# Editing a nanobody against a gamma-butyrobetaine hydroxylase-like domain

The target was a bacterial gamma-butyrobetaine hydroxylase-like N-terminal domain-containing protein.

Target sequence: MPTPTNIYPIDANTIGIEWDDGRQTKYALRNLRGSCRCAVCVNEVTGQRVVFPEHIPENIRALEARPVGRYALQFVWSDGHDSGIYTFDYLRELGKNG

Starting nanobody, numbered sequentially rather than by an antibody scheme: EVQLVESGGGLVQPGRSLTLSCAASGSSLSKYTNGWYRQAPGKQRELVAAISRRPIHYADSVKGRFTISRDNAKNSIYLQMNSLRPEDTALYYCARFDGHHVAKAYWGQGTQVTVSS

Co-folded model of the target and the binder:
Amino acid sequence: MPTPTNIYPIDANTIGIEWDDGRQTKYALRNLRGSCRCAVCVNEVTGQRVVFPEHIPENIRALEARPVGRYALQFVWSDGHDSGIYTFDYLRELGKNG
Amino acid sequence: EVQLVESGGGLVQPGRSLTLSCAASGSSLSKYTNGWYRQAPGKQRELVAAISRRPIHYADSVKGRFTISRDNAKNSIYLQMNSLRPEDTALYYCARFDGHHVAKAYWGQGTQVTVSS
Repeated sequence: MPTPTNIYPIDANTIGIEWDDGRQTKYALRNLRGSCRCAVCVNEVTGQRVVFPEHIPENIRALEARPVGRYALQFVWSDGHDSGIYTFDYLRELGKNG
Repeated sequence: EVQLVESGGGLVQPGRSLTLSCAASGSSLSKYTNGWYRQAPGKQRELVAAISRRPIHYADSVKGRFTISRDNAKNSIYLQMNSLRPEDTALYYCARFDGHHVAKAYWGQGTQVTVSS
């Protein structure tokens, strides 16, 4: 399973992730934040999303991206949200449309 | 503490070439991702090129014209800029990243590149 080796800004609204298999993926920050699957953002009983991208500030920033075990990143967002854990598989899926 | 110093900017005519240099002191560049960014007046700073063990990114607007490289012995990164266009006019910055802290990086003060007849 590929793991991230670096995370870097591309522009004010976009970050890139370098992976150890030599691939790079790109993420619009507003879309990435709006894709959070934590219990605040998604109803865990119904699976329906509660927080949508249009609820996210356009100037949202990722302050940190911390490893969780060997399988995920936890993002700390400028809106104060830090409960979002993105598995590497999920990040690779989100990054396909880049 | 890392200090980055850019050089090699200047005024050149369209179609010409420049090489930008970024020398680091205080810490090594070799185990980190390094990049060249640029900012034109009134625009947001954008990534031009990035390098880790090898080049990993070029902005679409510079592909085929710009080349990033690193000389670990001189603790320096370079940006070879060929076929320069007026749109390349900007203040060019080099950067070194800490890996997983997107807001935490070391930046140089920048070197001005102006492409004009």

However plausible, all structures and binding effects described here were computed, not measured.

## H101R

Carrying H101R in CDR3, the binder was predicted to bind much like the starting design, which remained the reference. Neither could be placed reliably on the target, so there were no contacts to interpret.

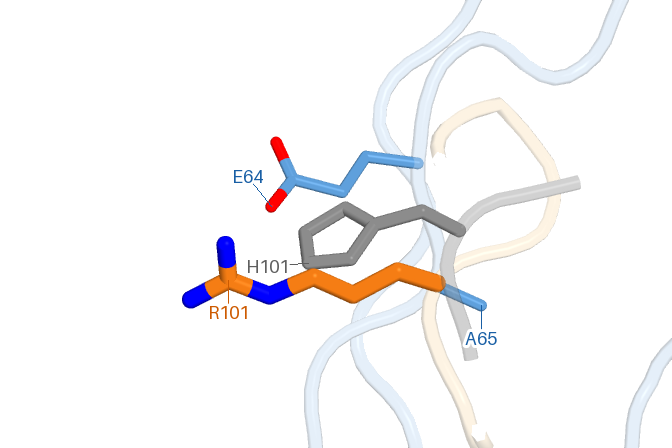
H101R with target E64 and A65, showing the old side chain in gray, the new in orange and target residues in blue. The close-ups each come from a single predicted structure, whose polar contacts are dashed; the text counts only contacts that most of the models share.

## T33V

With T33V in place in CDR1, the target was engaged better in the prediction, and this design became the reference. A defined binding pose emerged, with V33 against target N6, Y8 and E18. Valine replaces threonine's hydroxyl with a methyl, which probably suited the neighbouring tyrosine ring.

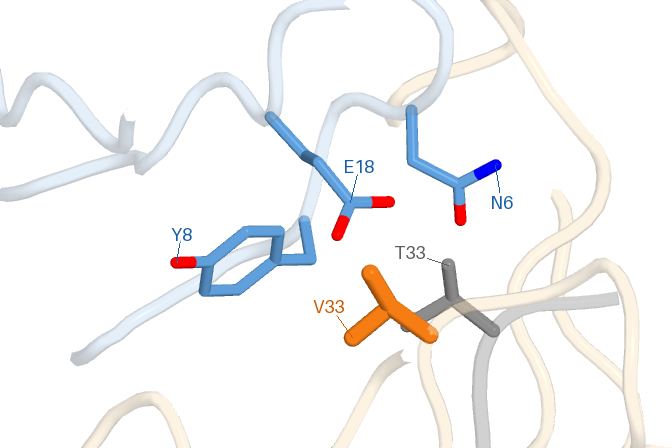
T33V with target N6, Y8 and E18.

## R54T

Against the reference, R54T in CDR2 was computed to be about equivalent and was not kept. Arginine had only grazed target G22, and threonine found no lasting contact, so little seemed to be at stake.

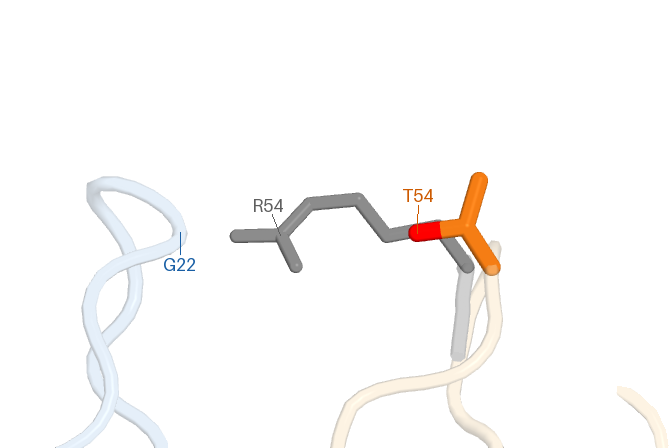
R54T with target G22.

## H100F

H100F in CDR3 appeared beneficial to predicted binding and was carried forward. Histidine had touched target P4 and P67 and hydrogen-bonded to the P4 backbone. Phenylalanine gave up that bond but lay against target P4, T5, I7, A65, P67 and L73, with a main-chain hydrogen bond to A65. This largely nonpolar patch probably preferred the larger, more hydrophobic ring. Nearby, the backbone of binder F97 gained a bond to target N6.

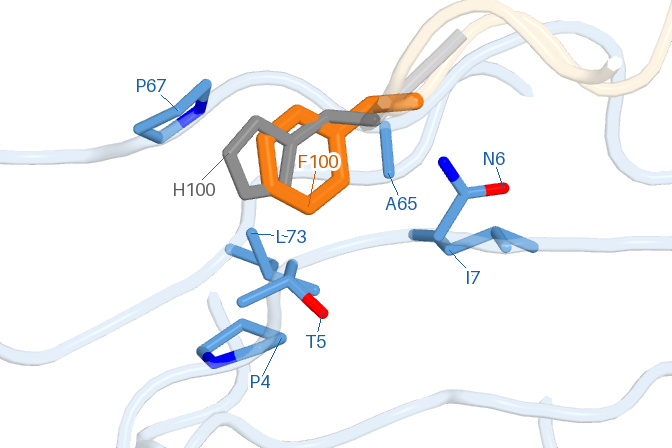
H100F with target P4, I7, A65, P67 and L73.

## H57N, H101R and V102P

Carrying H57N, H101R and V102P, the binder was expected to bind like the reference, which stayed unchanged. In CDR2, position 57 switched its hydrogen bond from target K26 to Y8. In CDR3, R101 lacked histidine's bond to target E64, while P102 kept target I7 and traded P9 for Y8 and A62. Other contacts also disappeared, so gains and losses may have cancelled.

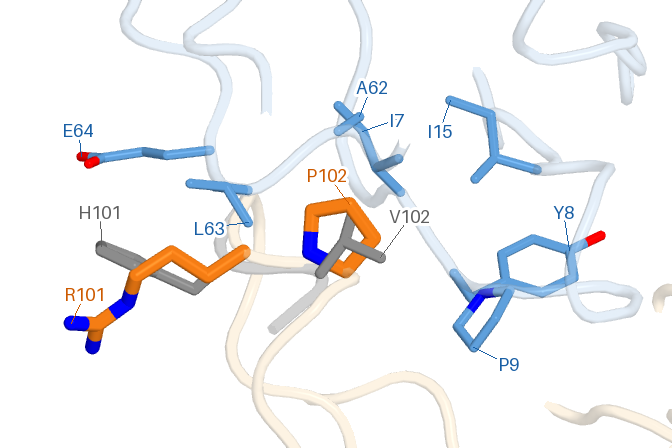
V102P and H101R with target I7, Y8, P9, A62 and E64.

## P55G, G99R and H101R

With P55G, G99R and H101R in place, modelled engagement improved, and all three entered the reference. R99 kept glycine's main-chain bond to target I7 and added one from its backbone to target N6. R101 lost contact with target E64.

G55 only brushed target E18, but binder R54 now rested on target T5, E18 and D20, while binder I56 left target Y8 and Q24. Removing proline may have let CDR2 resettle, although no single edit could be credited.

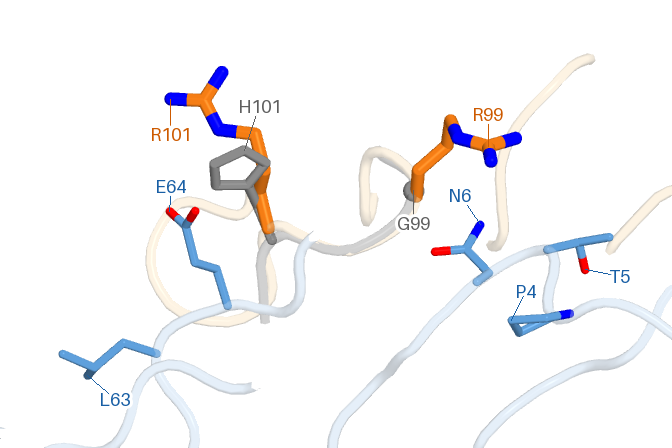
G99R and H101R with target T5, N6, L63 and E64.

## N34D, R54T, V102P and A103G

Compared with the reference, N34D, R54T, V102P and A103G gave weaker predicted binding and were dropped. T54 gained hydrogen bonds to target T5, N6 and E18, and P102 added contact with target P9. However, G103 lost alanine's packing against target L63, and binder F100 lost packing against target N6, A65 and P67. Looser CDR3 packing may have outweighed the new bonds. Position 34 made no steady contact before or after, leaving its role unclear.

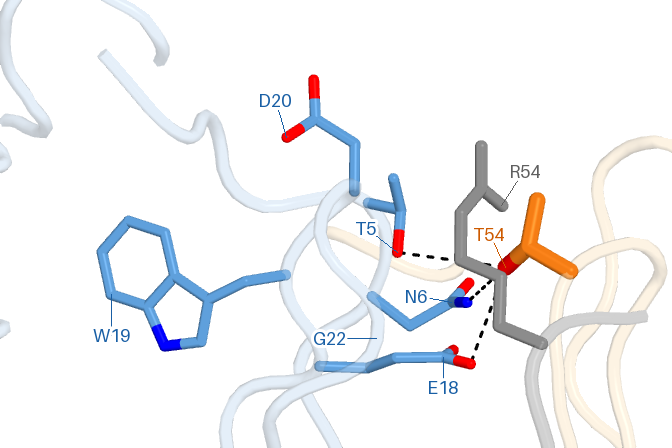
R54T with target T5, N6, E18 and D20.

## R54S, H57D, R101K and A103G

Together, R54S, H57D, R101K and A103G appeared detrimental to computed binding, so the reference stood. S54 hydrogen-bonded to target E18 but left T5 and D20, while D57 bonded to target Y8 and formed a salt bridge with K26. K101 held no contact, and G103 lost both packing and its backbone bond to target L63. Glycine may again have loosened the loop, though it was not tested alone.

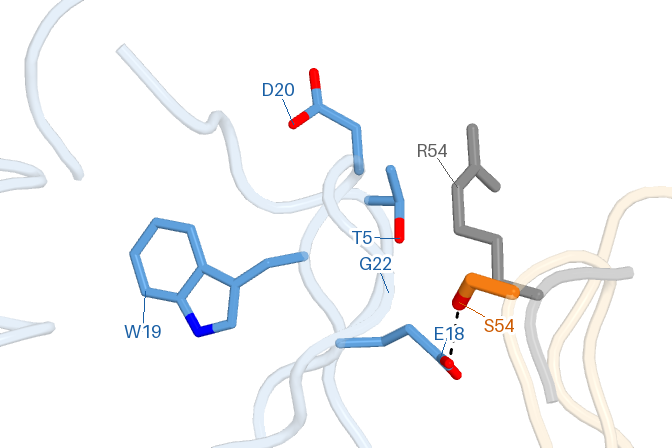
R54S with target T5, E18 and D20.

## F97Q, R99K and F100Y

Carrying F97Q, R99K and F100Y, the binder was predicted to bind far worse than the reference and was set aside. Q97 still touched target Y8 and P9, but positions 97 and 99 lost their backbone bonds to target N6. Y100 hydrogen-bonded to the backbone of target P4, as histidine once had, and covered less of the nonpolar patch. Its hydroxyl may have been hard to accommodate, though the other edits could also have contributed.

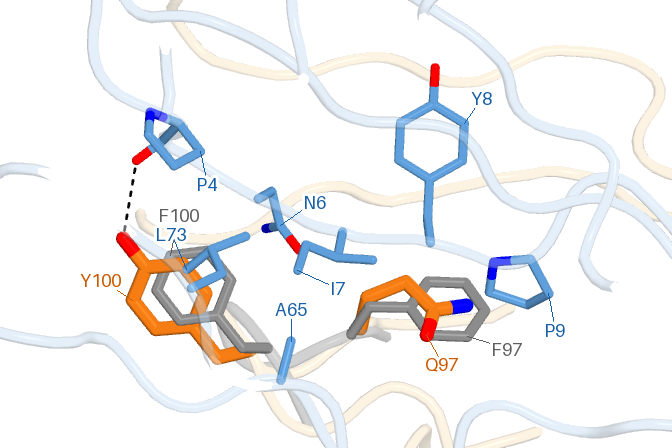
F100Y and F97Q with target P4, N6, I7, Y8 and P9.

## D98G, F100I and V102I

With D98G, F100I and V102I in place, predicted engagement was far worse than for the reference, and the edits were discarded. No reliable pose remained. D98 had only skimmed target N6 and V102 had touched target I7, so losing the broad contacts of F100 was a likely, but unproven, cause.

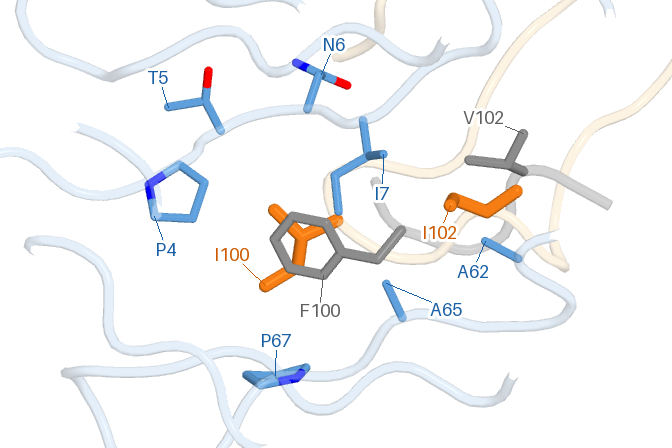
F100I and V102I with target P4, I7, A62, A65 and P67.

## F97W, R99K and F100R

Set against the reference, F97W, R99K and F100R were computed to bind far more weakly and were not kept. The binder again lacked a dependable placement. Plausibly, arginine's charge was unsuited to the nonpolar patch, or tryptophan was too bulky where F97 had met target Y8 and P9.

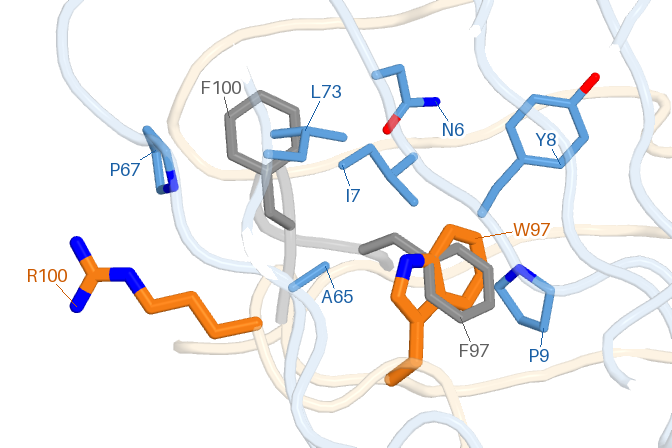
F100R and F97W with target I7, Y8, P9, P67 and L73.

## R99F, F100L and V102F

R99F, F100L and V102F appeared highly detrimental to predicted binding, leaving the reference unchanged. F99 spread over target P4 to I7 but lost arginine's backbone bonds, while F102 reached target A62, E64 and A65. L100 retained only the backbone bond to target A65 and packing against P67. Flanking aromatic rings apparently could not substitute for one at position 100.

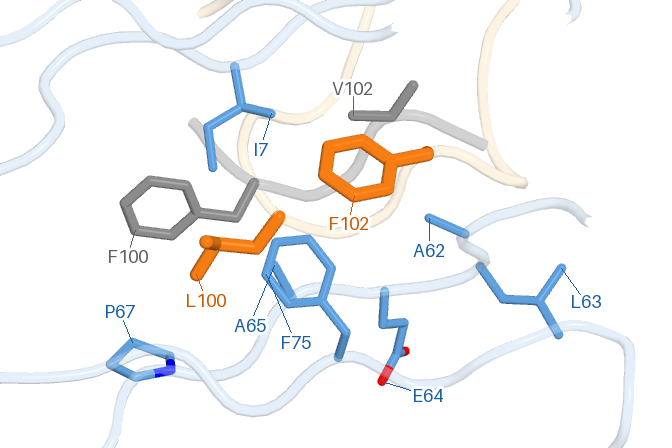
F100L and V102F with target I7, A62, E64, A65 and P67.

## R54T, H57N, V102P and A105G

Carrying R54T, H57N, V102P and A105G, the binder was predicted to bind better and became the reference. T54 replaced arginine's packing with hydrogen bonds to target T5 and E18, and the backbone of binder G55 also bonded to E18. N57 bonded to target Y8 and leaned on Q24, both of which histidine had merely grazed. P102 extended valine's contact with target I7 to Y8, I15 and A62.

Short polar side chains seemed to suit these target strands. Yet the first three edits had all occurred in designs that did not improve, and position 105 made no steady contact, so the gain could be assigned only to the combination.

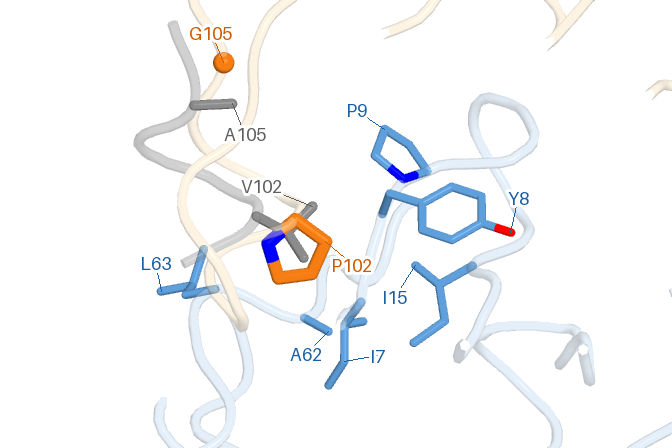
V102P and A105G with target I7, Y8, I15 and A62.

## R99E, F100R, P102R and A103F

With R99E, F100R, P102R and A103F in place, the target was engaged far worse in the model, and the reference was retained. The pose shifted, and E99 and R100 held no contacts. R102 bonded to the backbone of target A65, while F103 took over target I7, I15 and A62 from proline. CDR2 also lost bonds to target T5 and E18, suggesting that disruption of CDR3 spread across the interface.

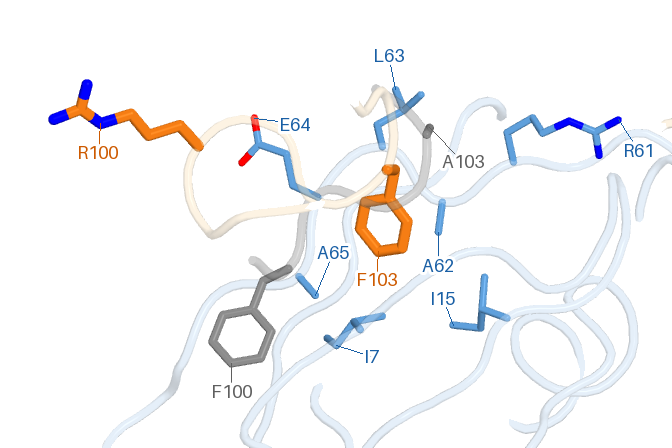
A103F and F100R with target I7, I15, A62, L63 and A65.

## R99S

Relative to the reference, R99S was about equivalent in predicted binding and was not adopted. Arginine had hydrogen-bonded to the backbone of target T5, whereas serine bonded to target N6 and paired its main chain with I7. Arginine's length and charge therefore seemed dispensable.

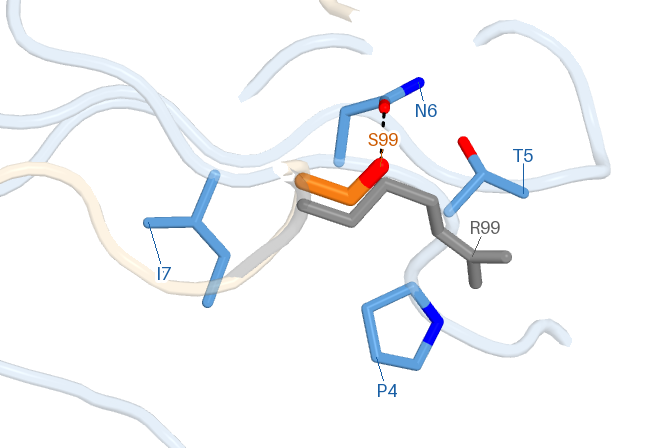
R99S with target T5, N6 and I7.

## R99Y, F100V, R101K and P102F

R99Y, F100V, R101K and P102F appeared detrimental to modelled binding and were dropped. Y99 touched target P4 and I7, and F102 covered much of proline's site. However, K101 lost the salt bridge to target E64, and V100 kept only its backbone bond to target A65. Valine was probably too small to replace the ring, though its effect was not isolated.

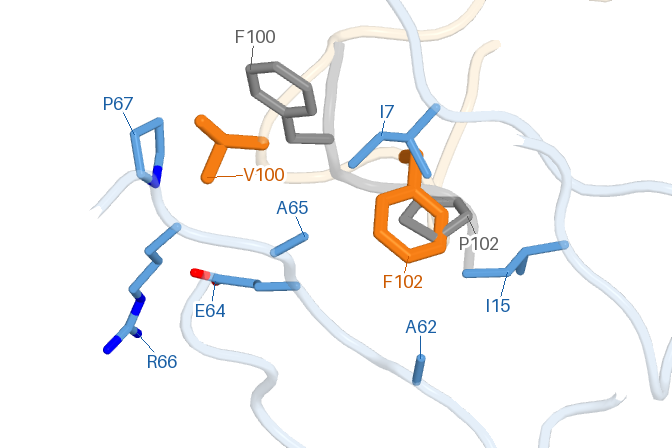
P102F and F100V with target I7, I15, A62, E64 and A65.

## S52K

Carrying S52K in CDR2, the binder was expected to bind worse than the reference, so serine stayed. Serine had hydrogen-bonded to target N6 and E18. Lysine lay against target N6, Y8 and E18 and formed a salt bridge with E18, but binder T54 lost its bond to target T5, and binder G55 its bond to target E18. The longer side chain probably disturbed a network worth more than the new charge pair.

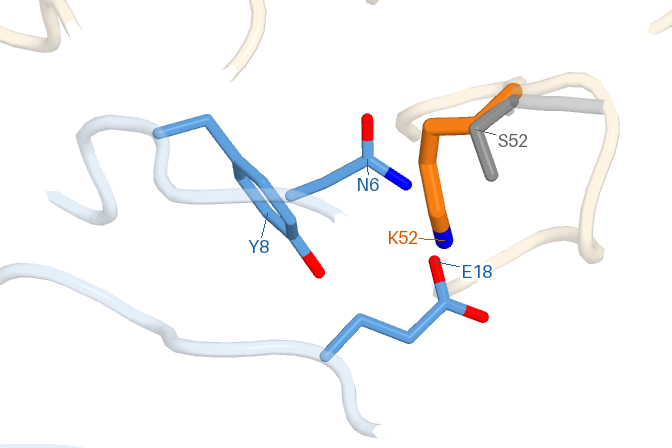
S52K with target N6, Y8 and E18.

## G55Y

With G55Y in place, predicted engagement roughly matched the reference, and the edit was not kept. Tyrosine touched target E18, D20 and G22 and bonded to the backbones of the latter two. Glycine's bond to target E18 disappeared, as did those from binder T54 to target T5 and E18, suggesting an even trade.

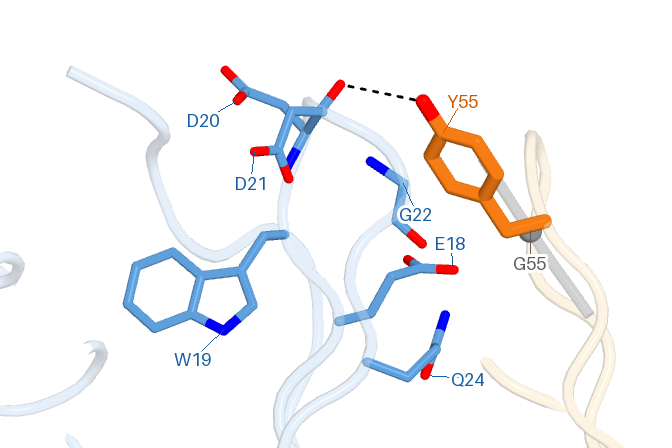
G55Y with target E18, D20 and G22.

## The final design

The best design overall carried T33V, R54T, P55G, H57N, G99R, H100F, H101R, V102P and A105G. It was predicted to bind far better than the start, with a confidently modelled interface.

Final sequence: EVQLVESGGGLVQPGRSLTLSCAASGSSLSKYVNGWYRQAPGKQRELVAAISRTGINYADSVKGRFTISRDNAKNSIYLQMNSLRPEDTALYYCARFDRFRPAKGYWGQGTQVTVSS

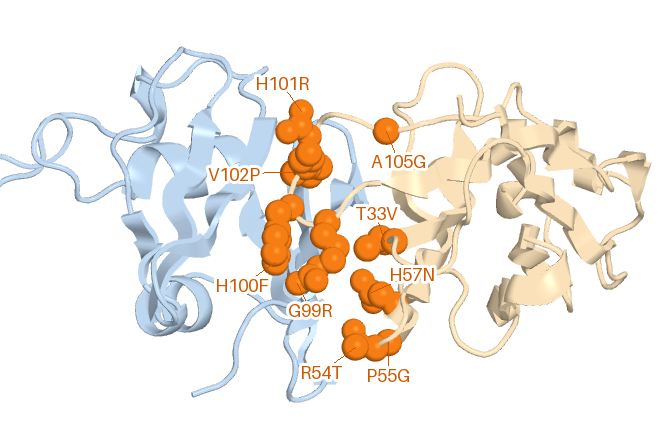
The final complex, with the target pale blue, the binder pale orange and side chains that differ from the start as orange spheres.

## What this target wanted from a binder

The predictions most clearly favored phenylalanine at binder position 100, against the target patch around P4, I7 and A65, and valine at 33, beside target N6 and Y8. Each helped as a single edit. Support for proline at 102, near target I7 and I15, and alanine at 103, on target L63, came only from combinations.

In CDR2, the favored design used short polar side chains: S52 and T54 bonded around target T5, N6 and E18, and N57 to target Y8. The unedited framework residues Y37 and L47 held target P9 and I10, with binder F97 also on P9. Binder positions 55 and 99 were more permissive, accepting tyrosine and serine respectively.

The predictions argued against lysine at 52 and, from combined edits, against glycine at 103 or any tested replacement of F100. New salt bridges and aromatic contacts brought no predicted gain when they came at the expense of that ring's packing or the CDR2 hydrogen bonds.